# Mutations in a minibinder against an HNH domain-containing protein

Target, from an HNH domain-containing protein of Actinomycetes: MDRAARLTLAVERQDGCCLWCGRRFGPLIPPTTEHLVPRVKGGPSIAANEAAACRRCNADRGHRGPVEWLAECRNRHGWAPQASLLATLLNALDLELDSMGGHRRARRYLAGQLRRCRSSC

Starting minibinder, 64 residues: MTLEELIELFLKKLKEQNIEIFYALQEFVKENPDDPEALKEILLDVGYDLGPEEVKEAKRVGPF

Folding the sequences together gives this model.
Amino acid sequence: MDRAARLTLAVERQDGCCLWCGRRFGPLIPPTTEHLVPRVKGGPSIAANEAAACRRCNADRGHRGPVEWLAECRNRHGWAPQASLLATLLNALDLELDSMGGHRRARRYLAGQLRRCRSSC
Amino acid sequence: MTLEELIELFLKKLKEQNIEIFYALQEFVKENPDDPEALKEILLDVGYDLGPEEVKEAKRVGPF
Repeated sequence: MDRAARLTLAVERQDGCCLWCGRRFGPLIPPTTEHLVPRVKGGPSIAANEAAACRRCNADRGHRGPVEWLAECRNRHGWAPQASLLATLLNALDLELDSMGGHRRARRYLAGQLRRCRSSC
Repeated sequence: MTLEELIELFLKKLKEQNIEIFYALQEFVKENPDDPEALKEILLDVGYDLGPEEVKEAKRVGPF
């Protein structure tokens, strides 16, 4: 499955809305691939690590962890981040990385995020 | 630069670079003529399609 197909599935899973701000995707607000575990932290380009975000949210997040970023999104007026979906995606990613093996840096990073998510998602 | 001037600049660039976004922005402006907050926000999103200088201009004209 190629990147475009993975992005389409992510958009459908999110009901056509940005994971972070909750705005509906369209020509002015197109979806972009959002890595849950950032590539700079060893995050792989696989569907389990890829959500959909608008360009603004992808850029504003930078290299922040998804749970830290979720907390910031919740504090922004009018934003509607998909917190329960994020928790589901992080747990599913954990299972997939465990099955694949390797990805030691990404797995360590994700473990930290999951601990935070259990206390704040 | 004023909000109206930035809108016209972005429309000019979009007409040449991405006609679909050009029409979408025109429609958005027509549907939100008295909502400068919404206009500023959408210009930031469009700025990311145009380039880093446009993002900077949209941030300057926006609420922050």

The target site has a nonpolar loop stretch (Pro27, Leu28, Ile29 and Pro30) and a positively charged region, formed by loop residue Arg23 and by helical Arg55 and Arg56, near Ala59. The binder's second helix rests against the nonpolar stretch, while its third helix reaches both regions.

All structures and binding effects here are computed by a prediction model rather than measured. Each variant is made from and compared with the current lead, initially the starting design.

## Asp45Trp

Problem: Binder Asp45, in helix 3, forms a salt bridge with target Arg23. Sort Asp45Trp into one of three predicted bins: stronger binder, weaker binder, or no change.

Solution: A much weaker binder is predicted, and the variant cannot be placed reliably on the target. Tryptophan removes the charge that pairs with Arg23, and its bulk may be hard to accommodate.

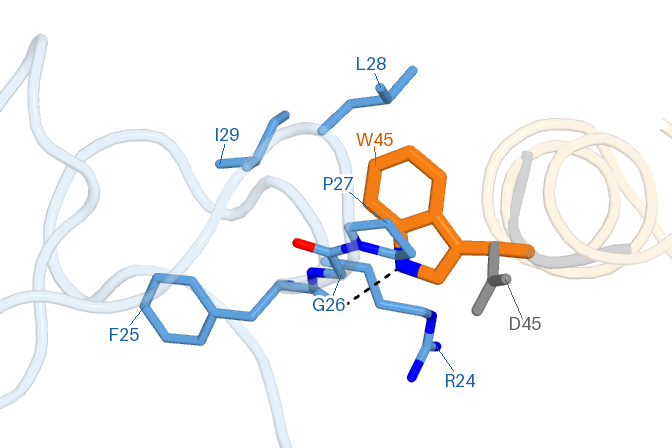
Asp45Trp near target Arg24 to Ile29, with the old binder laid onto the new pose, the old side chain gray, the new one orange and target residues blue. The close-ups each come from a single predicted structure, whose polar contacts are dashed; the discussion ignores those that don't recur across predictions.

## Tyr48Phe

Problem: Binder Tyr48, in helix 3, lies against target Arg55, Arg56 and Ala59. Say whether Tyr48Phe affects predicted binding.

Solution: It seems to: predicted binding weakens sharply, and the pose becomes uncertain. Phenylalanine lacks only the hydroxyl, which suggests that this polar group matters beside the arginines, although the contacts identify no hydrogen-bond partner for it.

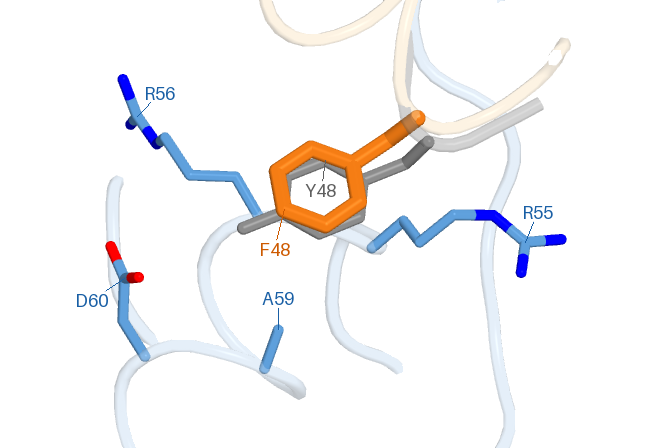
Tyr48Phe with target Arg55, Arg56, Ala59 and Asp60.

## Asp49Lys

Problem: Binder Asp49, in helix 3, makes a salt bridge to target Arg55. What is the predicted binding outcome of Asp49Lys?

Solution: A large reduction in computed binding, with no dependable docking position. Lysine brings a positive charge to an arginine-rich surface, so repulsion is a likely cause.

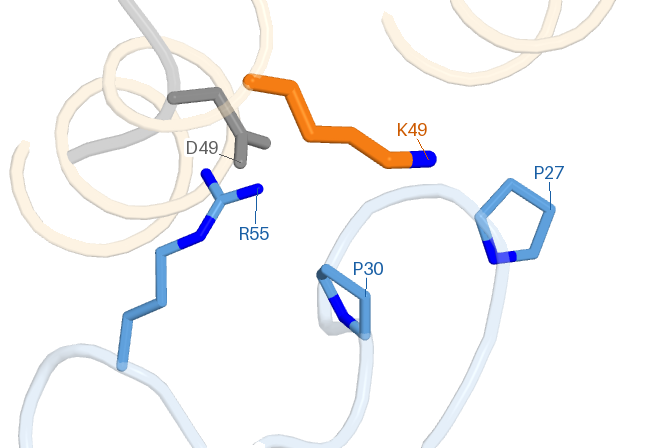
Asp49Lys with target Pro27, Pro30 and Arg55.

## Ala24Trp

Problem: Binder Ala24, in helix 2, nestles against target Pro27 and Leu28. Categorise the expected effect of Ala24Trp: affinity-enhancing, affinity-reducing, or affinity-neutral.

Solution: Strongly affinity-reducing, by prediction. No clear binding arrangement emerges. Alanine's methyl group lets the helix approach the loop closely, and an indole ring probably has no room there.

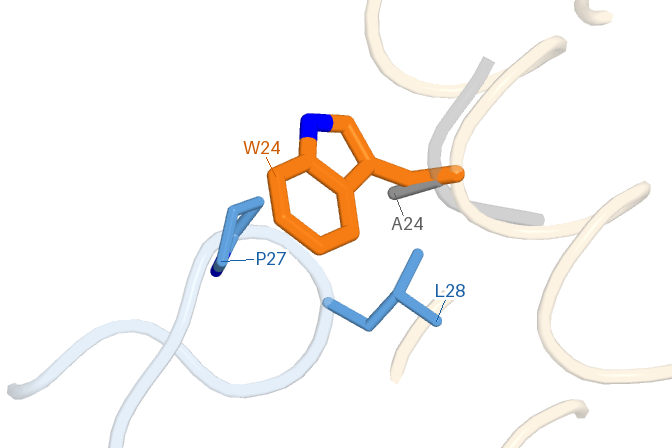
Ala24Trp with target Pro27 and Leu28.

## Leu25Lys

Problem: Binder Leu25, in helix 2, only grazes target Leu28. Is Leu25Lys predicted to make a better binder?

Solution: No, a far worse one is predicted, with its placement in doubt. So slight a contact hardly explains this. Leucine may instead support the binder's own helix packing, a role that a charged residue fills poorly.

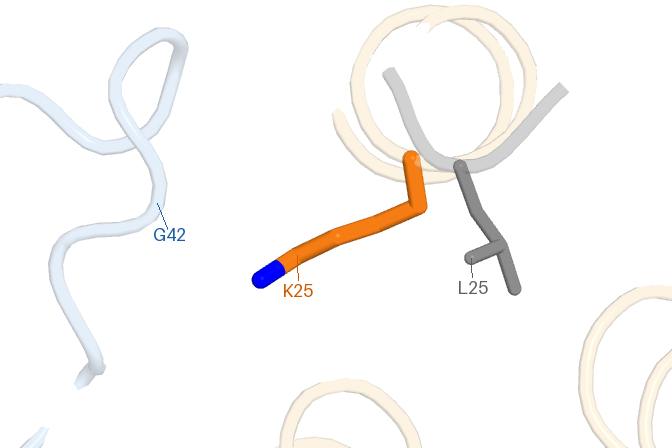
Leu25Lys near target Gly42, with the old binder laid onto the new pose.

## Tyr48Asp

Problem: Binder Tyr48 rests its side chain on target Arg55, Arg56 and Ala59. Which prediction fits Tyr48Asp: stronger binder, weaker binder, or no change?

Solution: A much weaker binder in the model, lacking a trustworthy pose. Aspartate complements arginine in charge, but it is short and probably cannot replace tyrosine's broad, hydroxyl-tipped ring.

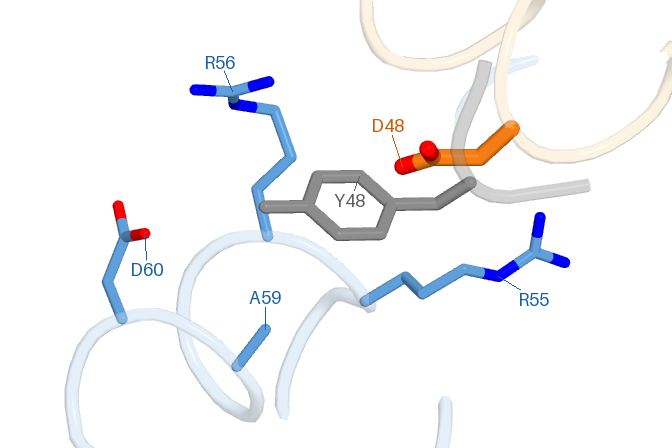
Tyr48Asp with target Arg55, Arg56, Ala59 and Asp60.

## Leu25Gln

Problem: Binder Leu25 makes only marginal contact with target Leu28. Does Leu25Gln affect modelled binding?

Solution: It appears to: modelled binding falls steeply, and the complex is poorly defined. Neutral glutamine fares like lysine, pointing to the loss of leucine's hydrophobic character as the shared cause.

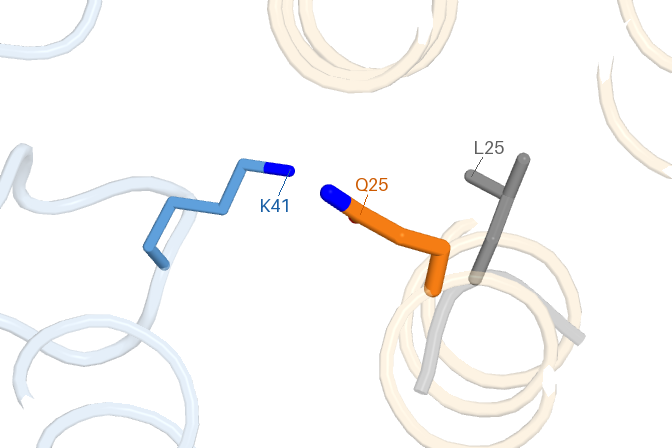
Leu25Gln near target Lys41, with the old binder laid onto the new pose.

## Ile21Gly

Problem: Binder Ile21, in helix 2, brushes target Pro27 and Leu28. What binding outcome is expected from Ile21Gly?

Solution: No meaningful shift is predicted, so the current lead stays. Gly21 keeps the same faint contacts. The large side chain seems dispensable, though any benefit of removing it could be offset by glycine's tendency to loosen helices.

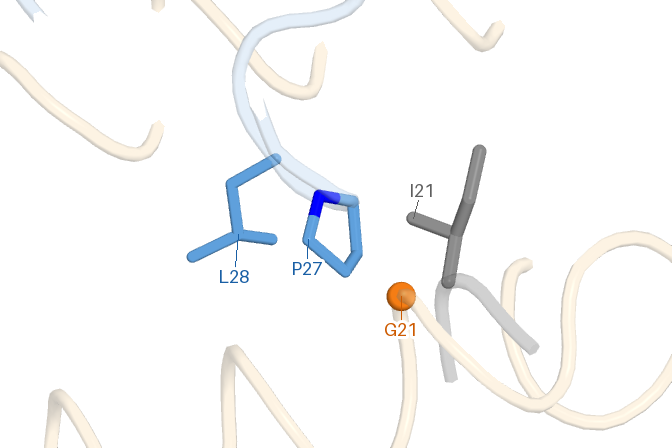
Ile21Gly with target Pro27 and Leu28.

## Ile21Glu

Problem: Binder Ile21 sits at the fringe of target Pro27 and Leu28. Classify the prediction for Ile21Glu as affinity-enhancing, affinity-reducing, or affinity-neutral.

Solution: Affinity-reducing in the model, which no longer settles on a pose. A carboxylate beside these nonpolar residues probably loses some hydration without gaining a partner.

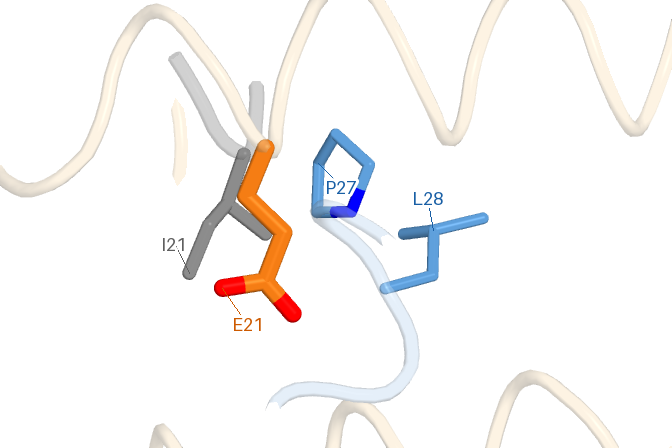
Ile21Glu with target Pro27 and Leu28.

## Ile42Gln

Problem: Binder Ile42, in helix 3, presses against target Leu28 and Ile29. Should Ile42Gln be expected to give a better binder?

Solution: No, the prediction is for a worse one, with uncertain docking. Glutamine's polar amide likely disrupts a cluster of hydrophobic side chains that shield one another from water.

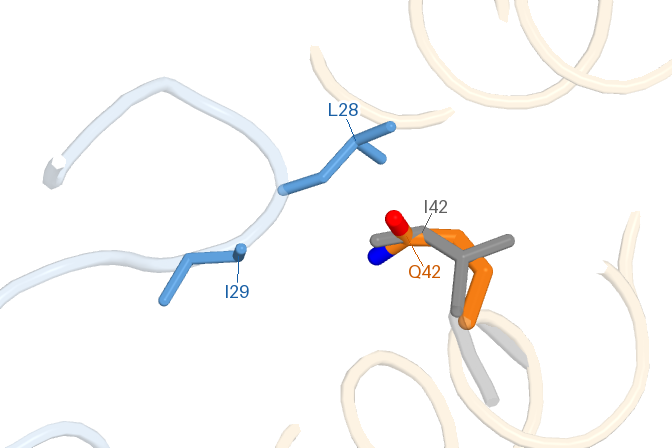
Ile42Gln with target Leu28 and Ile29.

## Ile21Ala

Problem: Binder Ile21 lightly contacts target Pro27 and Leu28. Assign Ile21Ala to a predicted bin: stronger binder, weaker binder, or no change.

Solution: A much stronger binder is predicted, and this variant becomes the current lead. Ala21 still only skims those residues, but binder Asp45 gains contact with target Ile29. Alanine is small and uncharged and, unlike glycine, favors helices, so it may let the binder seat better while keeping helix 2 firm.

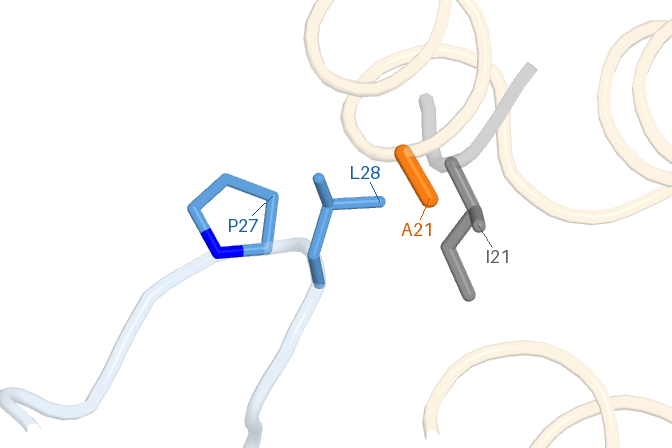
Ile21Ala with target Pro27 and Leu28.

## Asp45Arg

Problem: In the current lead, binder Asp45 forms a salt bridge with target Arg23 and leans on Ile29. Say whether Asp45Arg alters computed binding.

Solution: It seems to: computed binding weakens greatly, leaving no reliable pose. Reversing the charge probably turns attraction to Arg23 into repulsion.

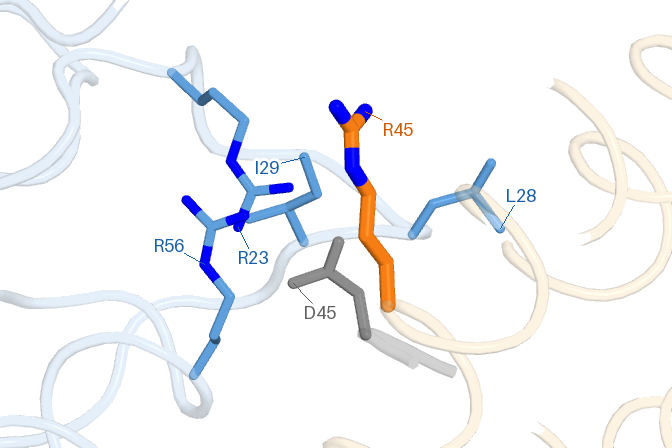
Asp45Arg with target Arg23, Leu28, Ile29 and Arg56.

## Asp45Asn

Problem: Binder Asp45 pairs its charge with target Arg23 and also meets Ile29. What does Asp45Asn do to predicted binding?

Solution: A large reduction is predicted. Asn45 makes a hydrogen bond to Arg23, but the salt bridge and the Ile29 contact are gone. Because asparagine is nearly the same size as aspartate, the negative charge appears to be what this position needs.

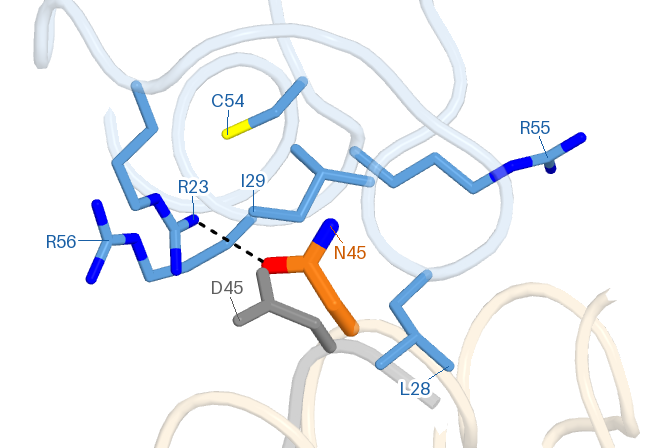
Asp45Asn with target residues including Arg23, Leu28, Ile29 and Arg56.

## Asp49Ile

Problem: In the current lead, binder Asp49 has only a glancing contact with target Arg55. Is Asp49Ile predicted to be affinity-enhancing, affinity-reducing, or affinity-neutral?

Solution: Affinity-enhancing, by prediction, and the mutation joins Ile21Ala in the current lead. Ile49 settles against target Leu28 and Pro30. It apparently trades a marginal polar contact for hydrophobic packing, without the positive charge that lysine brings.

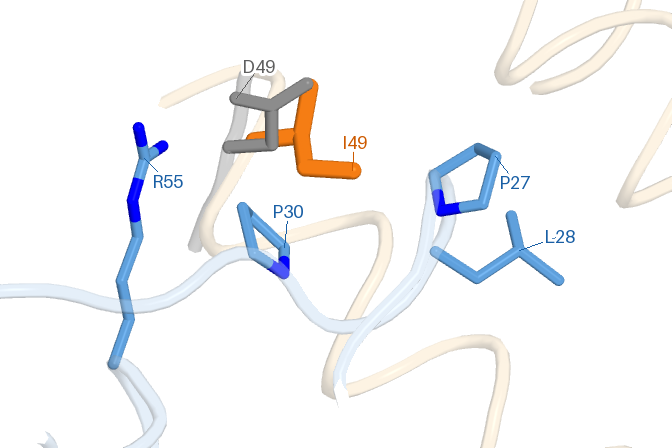
Asp49Ile with target Pro27, Leu28, Pro30 and Arg55.

## Thr2Ser

Problem: Binder Thr2, in the N-terminal loop, has no consistent contact with the target. Does Thr2Ser make a better binder in the model?

Solution: Yes, predicted binding improves, and the mutation is added to the current lead. Ser2 has no regular target partner either, so the contacts do not explain the gain.

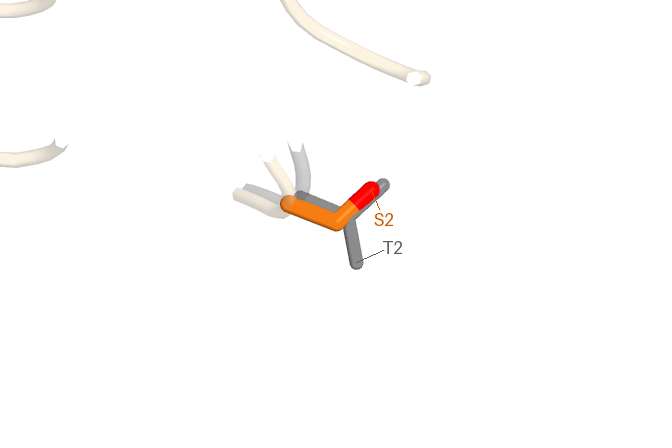
Thr2Ser, with no target residue close enough to be drawn.

## Pro33Lys

Problem: Binder Pro33, in the loop between helices 2 and 3, makes no lasting target contact. Sort Pro33Lys by its prediction: stronger binder, weaker binder, or no change.

Solution: Essentially no change is predicted, and the mutation is not kept. Lys33 also stays clear of the target, presumably too far from its arginines for the charge to matter.

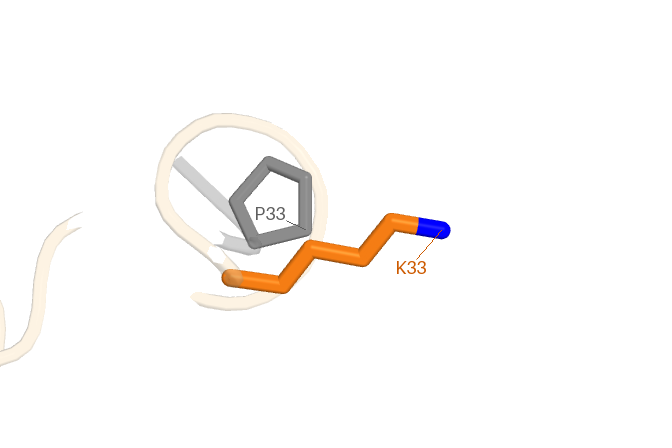
Pro33Lys, with no target residue near enough to show.

## Glu20His

Problem: Binder Glu20, in helix 2, lies against target Pro27. Does Glu20His influence predicted binding?

Solution: It does not appear to: predicted binding is about the same, and the current lead stands. His20 touches Pro27 only lightly, suggesting that close packing at this position contributes little.

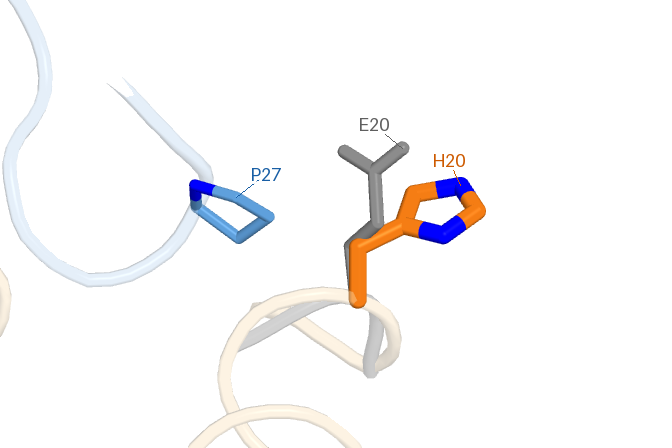
Glu20His with target Pro27.

## The final design and what the target wants

The best design overall carries Thr2Ser, Ile21Ala and Asp49Ile. It is predicted to bind far better than the starting design, with a confidently modelled interface.

Final sequence: MSLEELIELFLKKLKEQNIEAFYALQEFVKENPDDPEALKEILLDVGYILGPEEVKEAKRVGPF

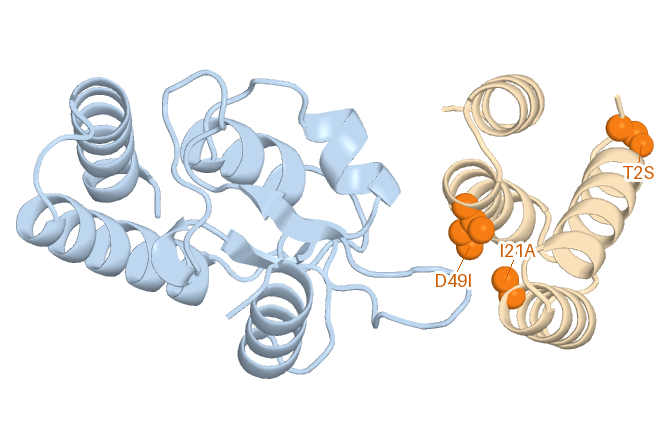
The whole final complex, with the target pale blue, the binder pale orange and side chains that differ from the start as orange spheres.

Against the target's arginines, the predictions favor a negatively charged aspartate at binder position 45, paired with Arg23, and a tyrosine at 48, hydroxyl included, across Arg55, Arg56 and Ala59. Binder Glu41 forms salt bridges with target Arg23 and Arg56, and binder Leu44 rests on Arg56, though no variant tests either.

Against the target's nonpolar loop, they favor small alanines at binder positions 21 and 24 and hydrophobic isoleucines at 42 and 49. Binder Phe28, also untested, adds contact with target Leu28. Leucine is preferred at binder position 25, perhaps to support the fold, and serine at 2 for unclear reasons.

The predictions argue against positive charge at binder positions 45 and 49, loss of the charge at 45 or the tyrosine at 48, bulk at 24, an acidic residue at 21, and polar replacements at 25 and 42.